Scientist: The target is a DUF2963 domain-containing protein from Strawberry lethal yellows phytoplasma, possibly just one domain of it.

Target sequence: MNYQKTFYYLDGKTKRFVVEYYPDGKLNKATWFHKDGKTINCIIEYNPKTGKKTKYTKYNPDGTVFNEIYYNPNGSIKTTKKILIIHKKTYPK

Starting antibody Fv: VH: QVQLQESGPGLVKPSETLSLTCAVSGYSINDENILGWIRQPPGKGLEWIGSIYPGEPPDYNPSLKSRVTISVDTSKNQFSLKLSSVTAADTAVYYCAGLRLRSIPKENWGQGTLVTVSS VL: QSVLTQPPSVSAAPGQKVTISCSGSSSNLGRLSLSWYQQLPGTAPKKLIYDNNKRPSGIPDRFSGSKSGTSATLGITGLQTGDEADYYCGTWWNSAGRVFGGGTKLEIK

Folding the sequences together gives this model.
């Protein structure tokens, strides 16, 4: 069965990140939070066989996806997908 | 196979800077490690000095924060401690320690090095 | 304030059992995982118990841990003279600000 462990900032209350493990103890994913301890900053996903990263998802403070990075089986970056949305930018005048 | 080893001067004069290095072998320092320093004055308990979490600035014990700097050199696979303006109260055994997040979390400590602050 | 309290010392005879207490607060033990460390004279602390009650590989089952609310206990059975050491409870790495108890000296008489 999977299990998880929460890590906190210095105050011991505000969530910093949560790591989830497979039953054999291998990393499944890590969820990092913004300083509020509630809004997801990024999620890192791992391959259970190799232990290497498979995907990194960065979130905007409003919870929408900012970009994604996909990794090759050897751990190198395969592609970066930037989500093209206007909400984080002001319109040109 | 994993080993953490402290090094640095064992004697430091008052008002000077204590400087220690921890060499890590058996794994490469990366974003899956938490690294830290702990000290123990002779005959007393353990005191946390500070830690570095992946991708973030160091966190320091508030009682030491104005005087402490922890840094990482991934090219040498080492991390370091600097403690400025030392007094006799800073005489202690200094330990480096690390936690690997992969697999079942594994915690390793160095053997410790005594630093004496004396004239 | 953010303090883990341990008795300064405990003693027992070889072959006996002993418990060492660690008392904290809702902000530390009530929320965070607890570890226990054994420190033999002249050596670095050695992890004995992690995540409240789990033993690392190589630690015999005569060492046990439990945590309830803001209190925790290390149990040691079948005491051997080699168990004479200082024992520390401490918050584990899941808080940046690690807090340790003052330590308990175990004397084997």
């Amino acid at each position: 069965m999977n299990y998880q462990k929460t890590f906190y900032y210095l105050d011991g209350k505000t969530k910093r990140f949560v790591v989830e493990y497979y039953p054999d103890g291998k990393l499944n994913k890590a969820t990092w939070f913004h300083k509020d301890g509630k809004t997801i900053n990024c999620i890192i996903e791992y391959n259970p066989k190799t232990g290497k990263k498979t995907k990194y998802t960065k979130y905007n403070p409003d919870g929408t996806v900012f970009n994604e990075i996909y990794y090759n089986p050897n751990g190198s970056i395969k592609t970066t997908k930037k989500i093209l949305i206007i909400h984080k930018k002001t319109y040109p005048k | 196979q994993v080993q953490l080893q402290e090094s640095g001067p064992g004697l430091v004069k008052p008002s000077e800077t204590l400087s220690l290095t921890c060499a890590v072998s058996g794994y490469s320092i990366n974003d899956e490690n938490i690294l830290g320093w702990i000290r123990q004055p002779p005959g007393k308990g353990l005191e946390w000095i500070g830690s570095i979490y992946p991708g973030e600035p160091p966190d320091y014990n508030p009682s030491l924060k104005s005087r402490v700097t922890i840094s990482v050199d991934t090219s040498k696979n080492q991390f370091s401690l600097k403690l400025s303006s030392v007094t006799a109260a800073d005489t202690a055994v200094y330990y480096c320690a690390g936690l690997r997040l992969r697999s079942i979390p594994k915690e390793n400590w160095g053997q410790g090095t005594l630093v004496t602050v004396s004239s | 304030q953010s303090v883990l309290t341990q008795p300064p010392s405990v003693s027992a005879a070889p072959g006996q059992k002993v418990t060492i207490s660690c008392s904290g607060s809702s902000s530390n033990l009530g929320r965070l995982s607890l570890s226990w460390y054994q420190q033999l004279p002249g050596t670095a602390p050695k992890k004995l118990i992690y995540d409240n009650n789990k033993r690392p590989s190589g630690i015999p089952d005569r060492f046990s841990g439990s945590k309830s609310g803001t209190s925790a206990t290390l149990g040691i059975t079948g005491l051997q003279t080699g168990d004479e050491a200082d024992y520390y409870c401490g918050t584990w790495w899941n808080s940046a600000g690690r807090v340790f108890g003052g330590g308990t000296k175990l004397e084997i008489k």

How does the antibody sit?

Colleague: All structures and binding effects here are computed, not measured. Numbering is sequential along each chain; residues marked heavy or light are the antibody's, and the rest are the target's. The antibody covers a face of strands, with heavy Ile34, Leu99 and Leu101 against Phe7. Heavy Glu56 and Asp59 form salt bridges with Arg16, as light Asp51 does with Lys5.

Scientist: What does light Trp93 to Pro do? This CDR-L3 residue only grazes Phe7.

Colleague: The variant is superior by the score and becomes the best design so far. Proline also just brushes Phe7, so contacts don't explain the gain; it may stiffen the loop.

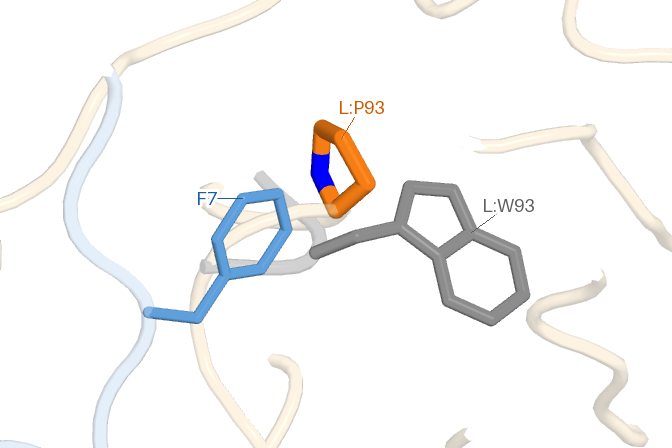
Light Trp93 to Pro beside Phe7, with the old side chain gray, the new orange and target residues blue. Dashes in these pictures mark polar contacts in a single prediction; the text counts only contacts that most of the models share.

Scientist: And heavy Ile34 to Leu, heavy Glu56 to Val and light Asp51 to Trp? The originals touch Phe7, Arg16 with Trp32, and Lys5, respectively.

Colleague: They are expected to hurt badly, and the model cannot place the antibody reliably. Removing acidic partners of Arg16 and Lys5 is a plausible cause.

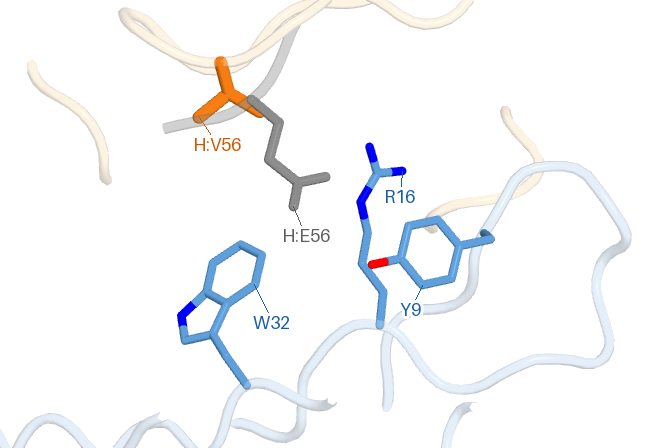
Heavy Glu56 to Val, laid onto the earlier pose, with Tyr9, Arg16 and Trp32.

Scientist: Take heavy Asp31 to Leu, light Arg31 to Lys and light Pro93 to Gly. The aspartate pairs with Lys53, the arginine meets Tyr8, Lys13 and the Gly12 backbone, and the proline skims Phe7.

Colleague: That is far inferior by the score, with no dependable pose. Lysine keeps the charge but offers less hydrogen bonding, and glycine may loosen the loop; neither effect is isolated.

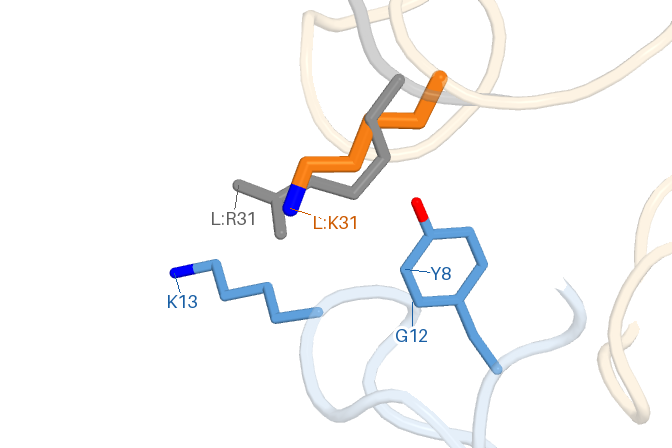
Light Arg31 to Lys with Tyr8, Gly12 and Lys13.

Scientist: What about heavy Tyr53 to Asp, heavy Glu56 to Val and light Leu32 to Ser? Tyrosine lies against Arg16 and Phe17, glutamate against Arg16 and Trp32, and leucine against Tyr8.

Colleague: The score is far inferior, and the placement uncertain. Small polar side chains probably cover those aromatics poorly, and valine cannot form a salt bridge.

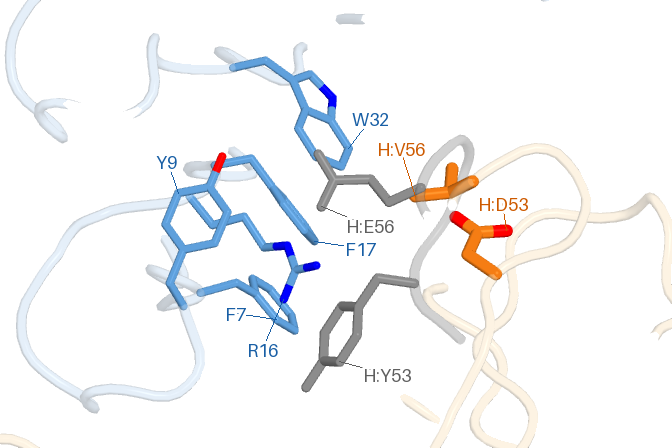
Heavy Glu56 to Val and Tyr53 to Asp, laid onto the earlier pose, with Phe7, Arg16, Phe17 and Trp32.

Scientist: Next come heavy Arg102 to Tyr, light Ala96 to Leu and light Gly97 to Leu. Arginine touches Leu27 and Gly51, alanine bonds to the Tyr8 backbone beside Tyr9 and Leu10, and glycine grazes Leu10.

Colleague: These are expected to hurt greatly. Tyrosine keeps only Leu27, and the backbone bonds of light Leu96 and Asn94 to Tyr8 are absent. The leucines may crowd CDR-L3.

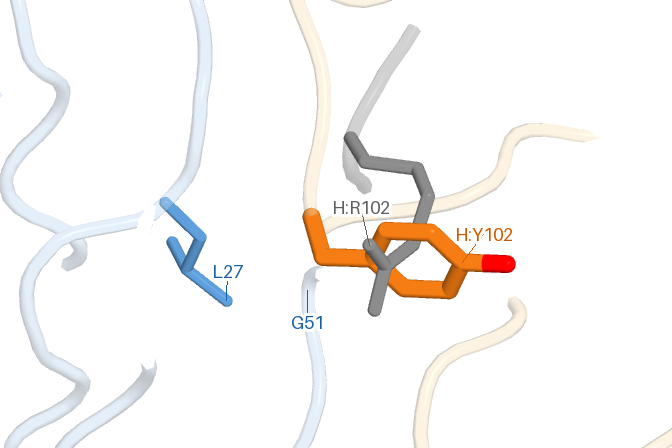
Heavy Arg102 to Tyr with Leu27 and Gly51.

Scientist: How about heavy Asp31 to Glu, Glu32 to Leu and Glu107 to Asp? The first pairs with Lys53, the second brushes Leu27 and Tyr46, and the third has no steady contact.

Colleague: This variant is superior by the score and is carried forward. Heavy Leu32 nestles against Val19, Leu27 and Tyr46, while neither new acid engages the target. Covering that hydrophobic patch may outweigh the lost salt bridge, though the substitutions come together.

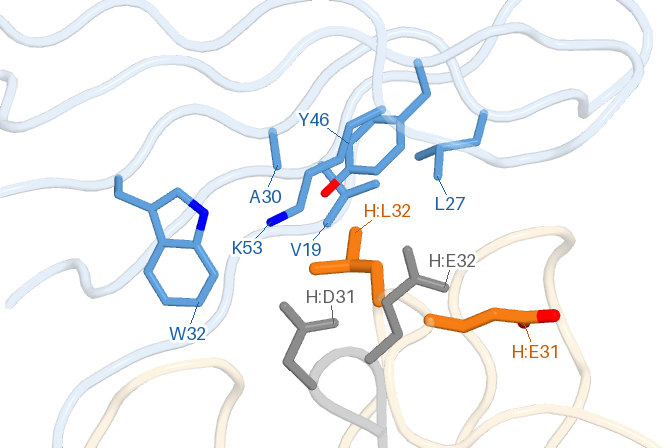
Heavy Glu32 to Leu and Asp31 to Glu with Val19, Leu27, Tyr46 and Lys53.

Scientist: And heavy Asn33 to Ser with light Gly97 to Pro? Neither holds a steady contact now.

Colleague: The score is about level, so they aren't kept. Both remain off the target, and gains and losses elsewhere apparently cancel.

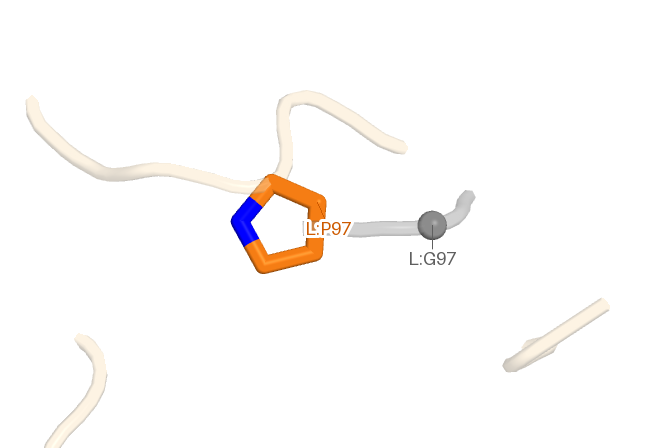
Light Gly97 to Pro, with the old binder laid onto the new pose.

Scientist: Consider heavy Tyr53 to Phe and light Ser33 to Asp. Tyrosine rests on Arg16 and Phe17; serine now just reaches Lys5.

Colleague: The pair is expected to help, giving a new best design so far. Phenylalanine adds Phe7 to the ring's contacts, and aspartate forms a salt bridge with Lys5. Either could be responsible: a nonpolar ring suits the aromatic patch, and an acid suits the lysine.

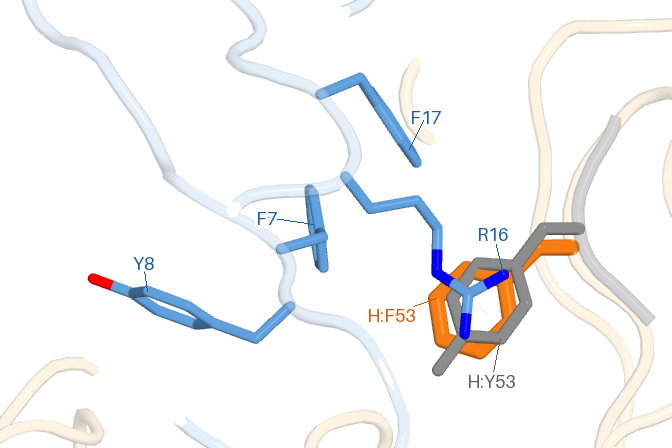
Heavy Tyr53 to Phe with Phe7, Arg16 and Phe17.

Scientist: What of heavy Leu32 to Thr and Leu99 to Phe? The first covers Val19, Leu27 and Tyr46, the second Phe7.

Colleague: By the score, that is inferior. Threonine hydrogen-bonds to Tyr46 but gives up the hydrophobic contacts, probably a poor trade. Phenylalanine still meets Phe7.

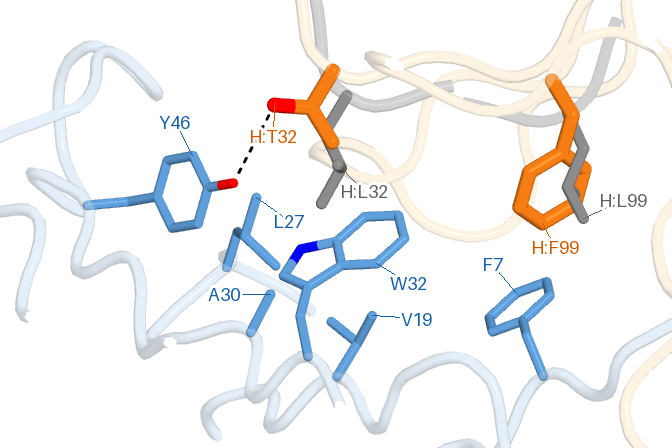
Heavy Leu32 to Thr and Leu99 to Phe with Phe7, Val19, Leu27 and Tyr46.

Scientist: And heavy Arg102 to Ile alone? This CDR-H3 arginine now bonds to the backbones of Leu27, Lys49 and Thr50 and lies along Thr50 and Gly51.

Colleague: Little difference is expected, and arginine stays. Isoleucine retains only the backbone-to-backbone bond with Leu27, suggesting that this matters more than arginine's other contacts.

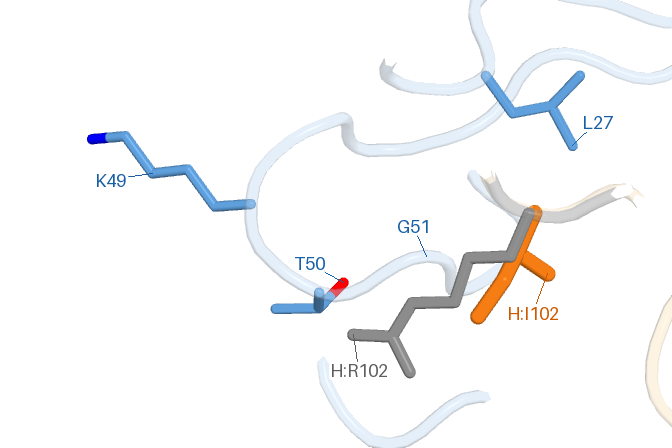
Heavy Arg102 to Ile with Leu27, Lys49, Thr50 and Gly51.

Scientist: What happens with heavy Leu35 to Trp? The leucine has no lasting target contact.

Colleague: It is expected to hurt severely. Tryptophan makes none either, but heavy Leu32 loses Tyr46 and heavy Phe53 loses Phe7. Its bulk may displace the neighboring loops.

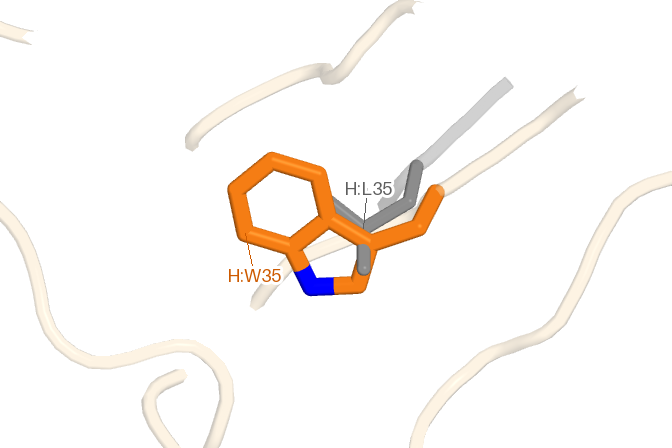
Heavy Leu35 to Trp, with no target residue close enough to draw.

Scientist: Now heavy Asp59 to Ser, Ile104 to Leu and Pro105 to Val. Aspartate pairs with Arg16, isoleucine touches Tyr3 and bonds to the Gly25 backbone, and proline leans on Tyr21.

Colleague: The variant scores as far inferior. Serine touches Leu10 but only hydrogen-bonds to Arg16, leucine moves to Lys5 and Tyr21, and valine disengages. CDR-H3 loses backbone bonds to Gly25, Leu27 and Tyr21, suggesting a distorted loop.

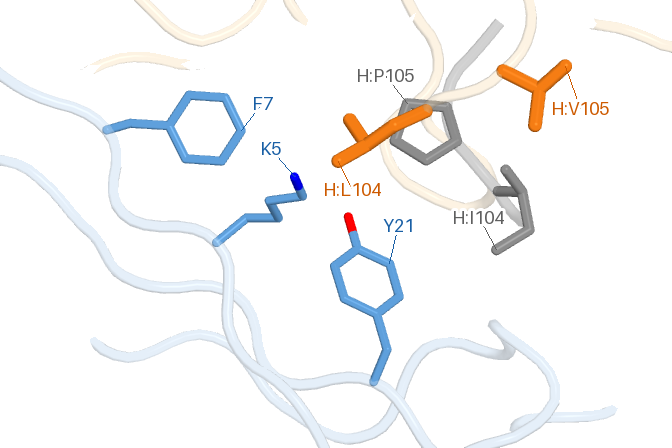
Heavy Ile104 to Leu and Pro105 to Val near Lys5, Phe7 and Tyr21, with the old binder laid onto the new pose.

Scientist: And heavy Ser103 to Pro? Serine's backbone hydrogen-bonds to Tyr21.

Colleague: That substitution is expected to hurt a great deal. Proline contacts Tyr3, Tyr21 and Gly25, but the hydrogen bond disappears, as does heavy Arg102's backbone bond to Leu27. Lacking an amide hydrogen and restricting the backbone, proline probably disrupts this arrangement.

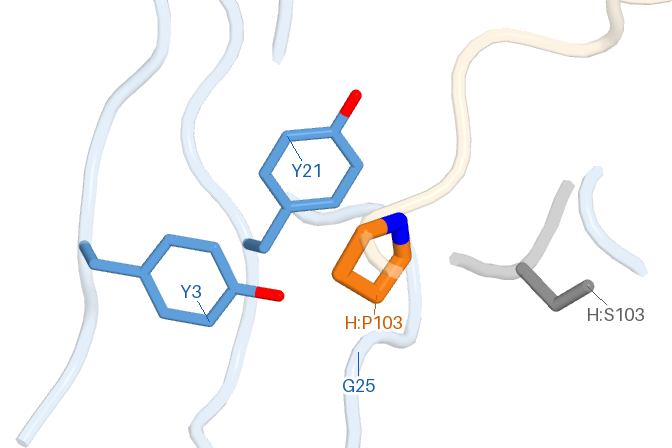
Heavy Ser103 to Pro near Tyr3, Tyr21 and Gly25, with the old binder laid onto the new pose.

Scientist: Take heavy Phe53 to Tyr, heavy Arg102 to Ser and light Trp92 to Gly. Phenylalanine touches Phe7, Arg16 and Phe17, arginine holds Leu27 and Lys49 through Gly51, and tryptophan currently has no steady contact.

Colleague: The result is inferior by the score. Tyrosine loses Phe7, glycine stays off the target, and serine, unlike isoleucine earlier, drops the Leu27 backbone bond. Both losses may contribute.

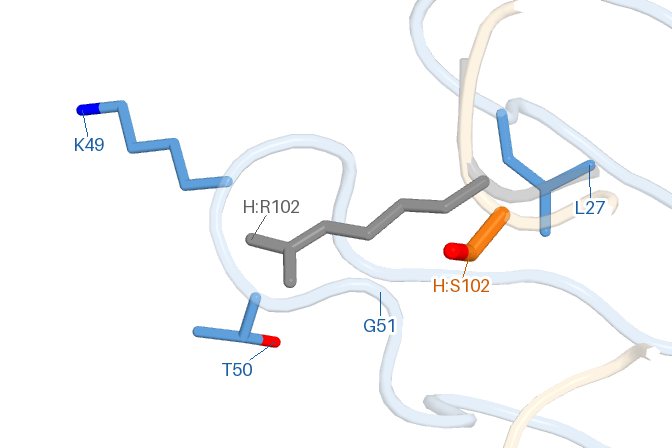
Heavy Arg102 to Ser with Leu27, Lys49, Thr50 and Gly51.

Scientist: How do light Ala96 to Ile and Gly97 to Pro fare? Alanine skims Leu10, Asp11 and Gly12; glycine is clear of the target.

Colleague: They are expected to hurt. Neither engages the target, the pose shifts, and heavy Glu56 loses its bond to Tyr9. That proline appeared in a level variant earlier, so isoleucine's bulk is the likelier cause.

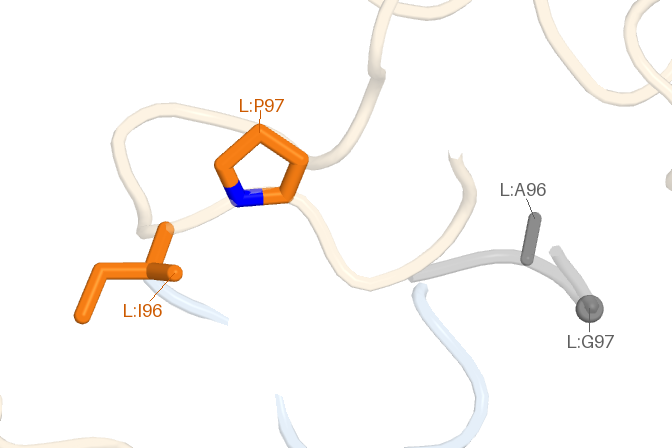
Light Ala96 to Ile and Gly97 to Pro, with the old binder laid onto the new pose.

Scientist: And heavy Lys106 to Val, where lysine has no stable contact?

Colleague: The score is essentially unchanged, and lysine stays. Valine makes no contact either, so this position probably contributes little.

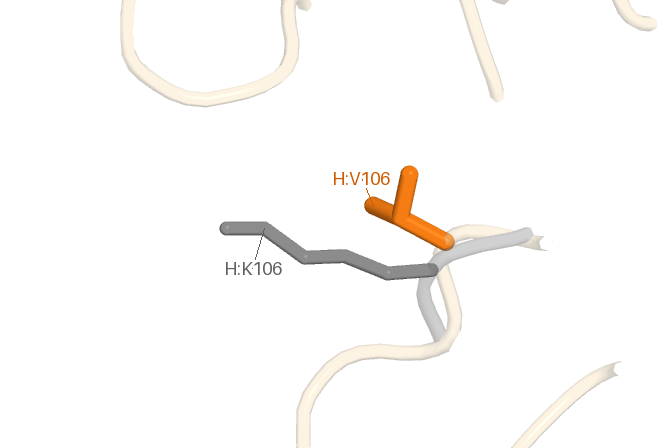
Heavy Lys106 to Val, with no target residue close enough to draw.

Scientist: What about heavy Leu32 to Glu and light Ser95 to Gly? Leucine covers Val19, Leu27 and Tyr46, and serine bonds backbone to backbone with Gly12.

Colleague: The score marks this as inferior. Glutamate merely grazes Tyr46, and glycine loses the Gly12 bond, only brushing Leu10. Heavy Glu31 gains a salt bridge with Lys53, apparently too little compensation.

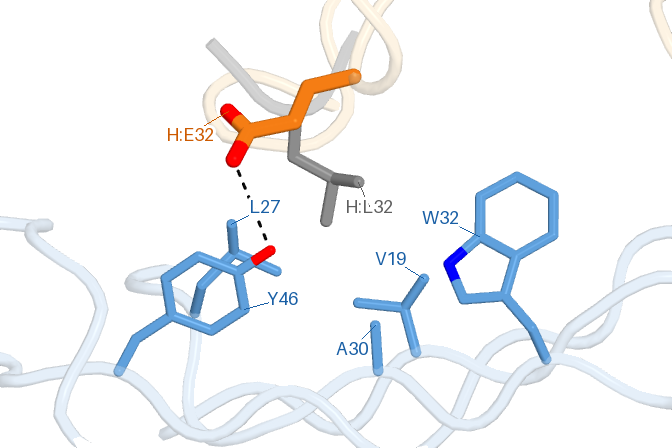
Heavy Leu32 to Glu with Val19, Leu27 and Tyr46.

Scientist: And heavy Arg102 to Ser, heavy Pro105 to Phe and light Ser95 to Ile? The originals engage Leu27 and Lys49 through Gly51, Tyr21, and Gly12, respectively.

Colleague: Together they are expected to hurt. Phenylalanine leaves Tyr21, and the other replacements make only glancing contact. Losing the backbone bonds to Leu27 and Gly12 probably loosens both loops' hold.

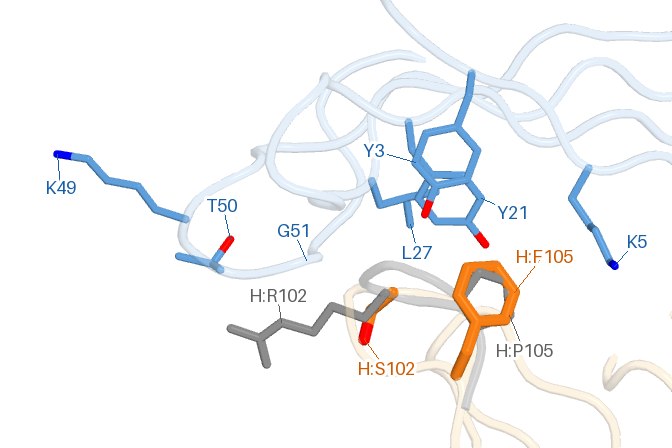
Heavy Arg102 to Ser and Pro105 to Phe with Tyr21, Leu27, Thr50 and Gly51.

Scientist: Which design comes out best overall?

Colleague: The one carrying heavy Asp31 to Glu, Glu32 to Leu, Tyr53 to Phe and Glu107 to Asp, plus light Ser33 to Asp and Trp93 to Pro. It is far superior to the start by the score, with a confidently predicted interface.

Final sequence: VH: QVQLQESGPGLVKPSETLSLTCAVSGYSINELNILGWIRQPPGKGLEWIGSIFPGEPPDYNPSLKSRVTISVDTSKNQFSLKLSSVTAADTAVYYCAGLRLRSIPKDNWGQGTLVTVSS VL: QSVLTQPPSVSAAPGQKVTISCSGSSSNLGRLDLSWYQQLPGTAPKKLIYDNNKRPSGIPDRFSGSKSGTSATLGITGLQTGDEADYYCGTWPNSAGRVFGGGTKLEIK

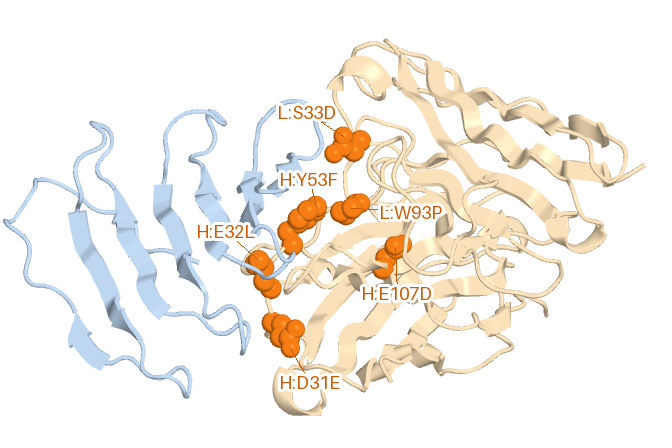
The final complex, target pale blue and antibody pale orange, with side chains that differ from the start as orange spheres.

Scientist: What does this target want from a binder?

Colleague: The predictions favor nonpolar cover on its strands: heavy Leu32 over Val19, Leu27 and Tyr46, and heavy Phe53, Ile34, Leu99 and Leu101 around Phe7. They favor acids facing its basic residues, with heavy Glu56 and Asp59 at Arg16, and light Asp33 and Asp51 at Lys5. They also favor loop shapes that preserve backbone bonds from CDR-H3 to Tyr21, Gly25 and Leu27, and from CDR-L3 to Gly12, with proline at light 93.

They argue most directly against tryptophan at heavy 35 and proline at heavy 103. From combined substitutions, and so less certainly, they also argue against polar residues at heavy 32, serine at heavy 102, bulk at light 96, and removing the acids that face Arg16 and Lys5.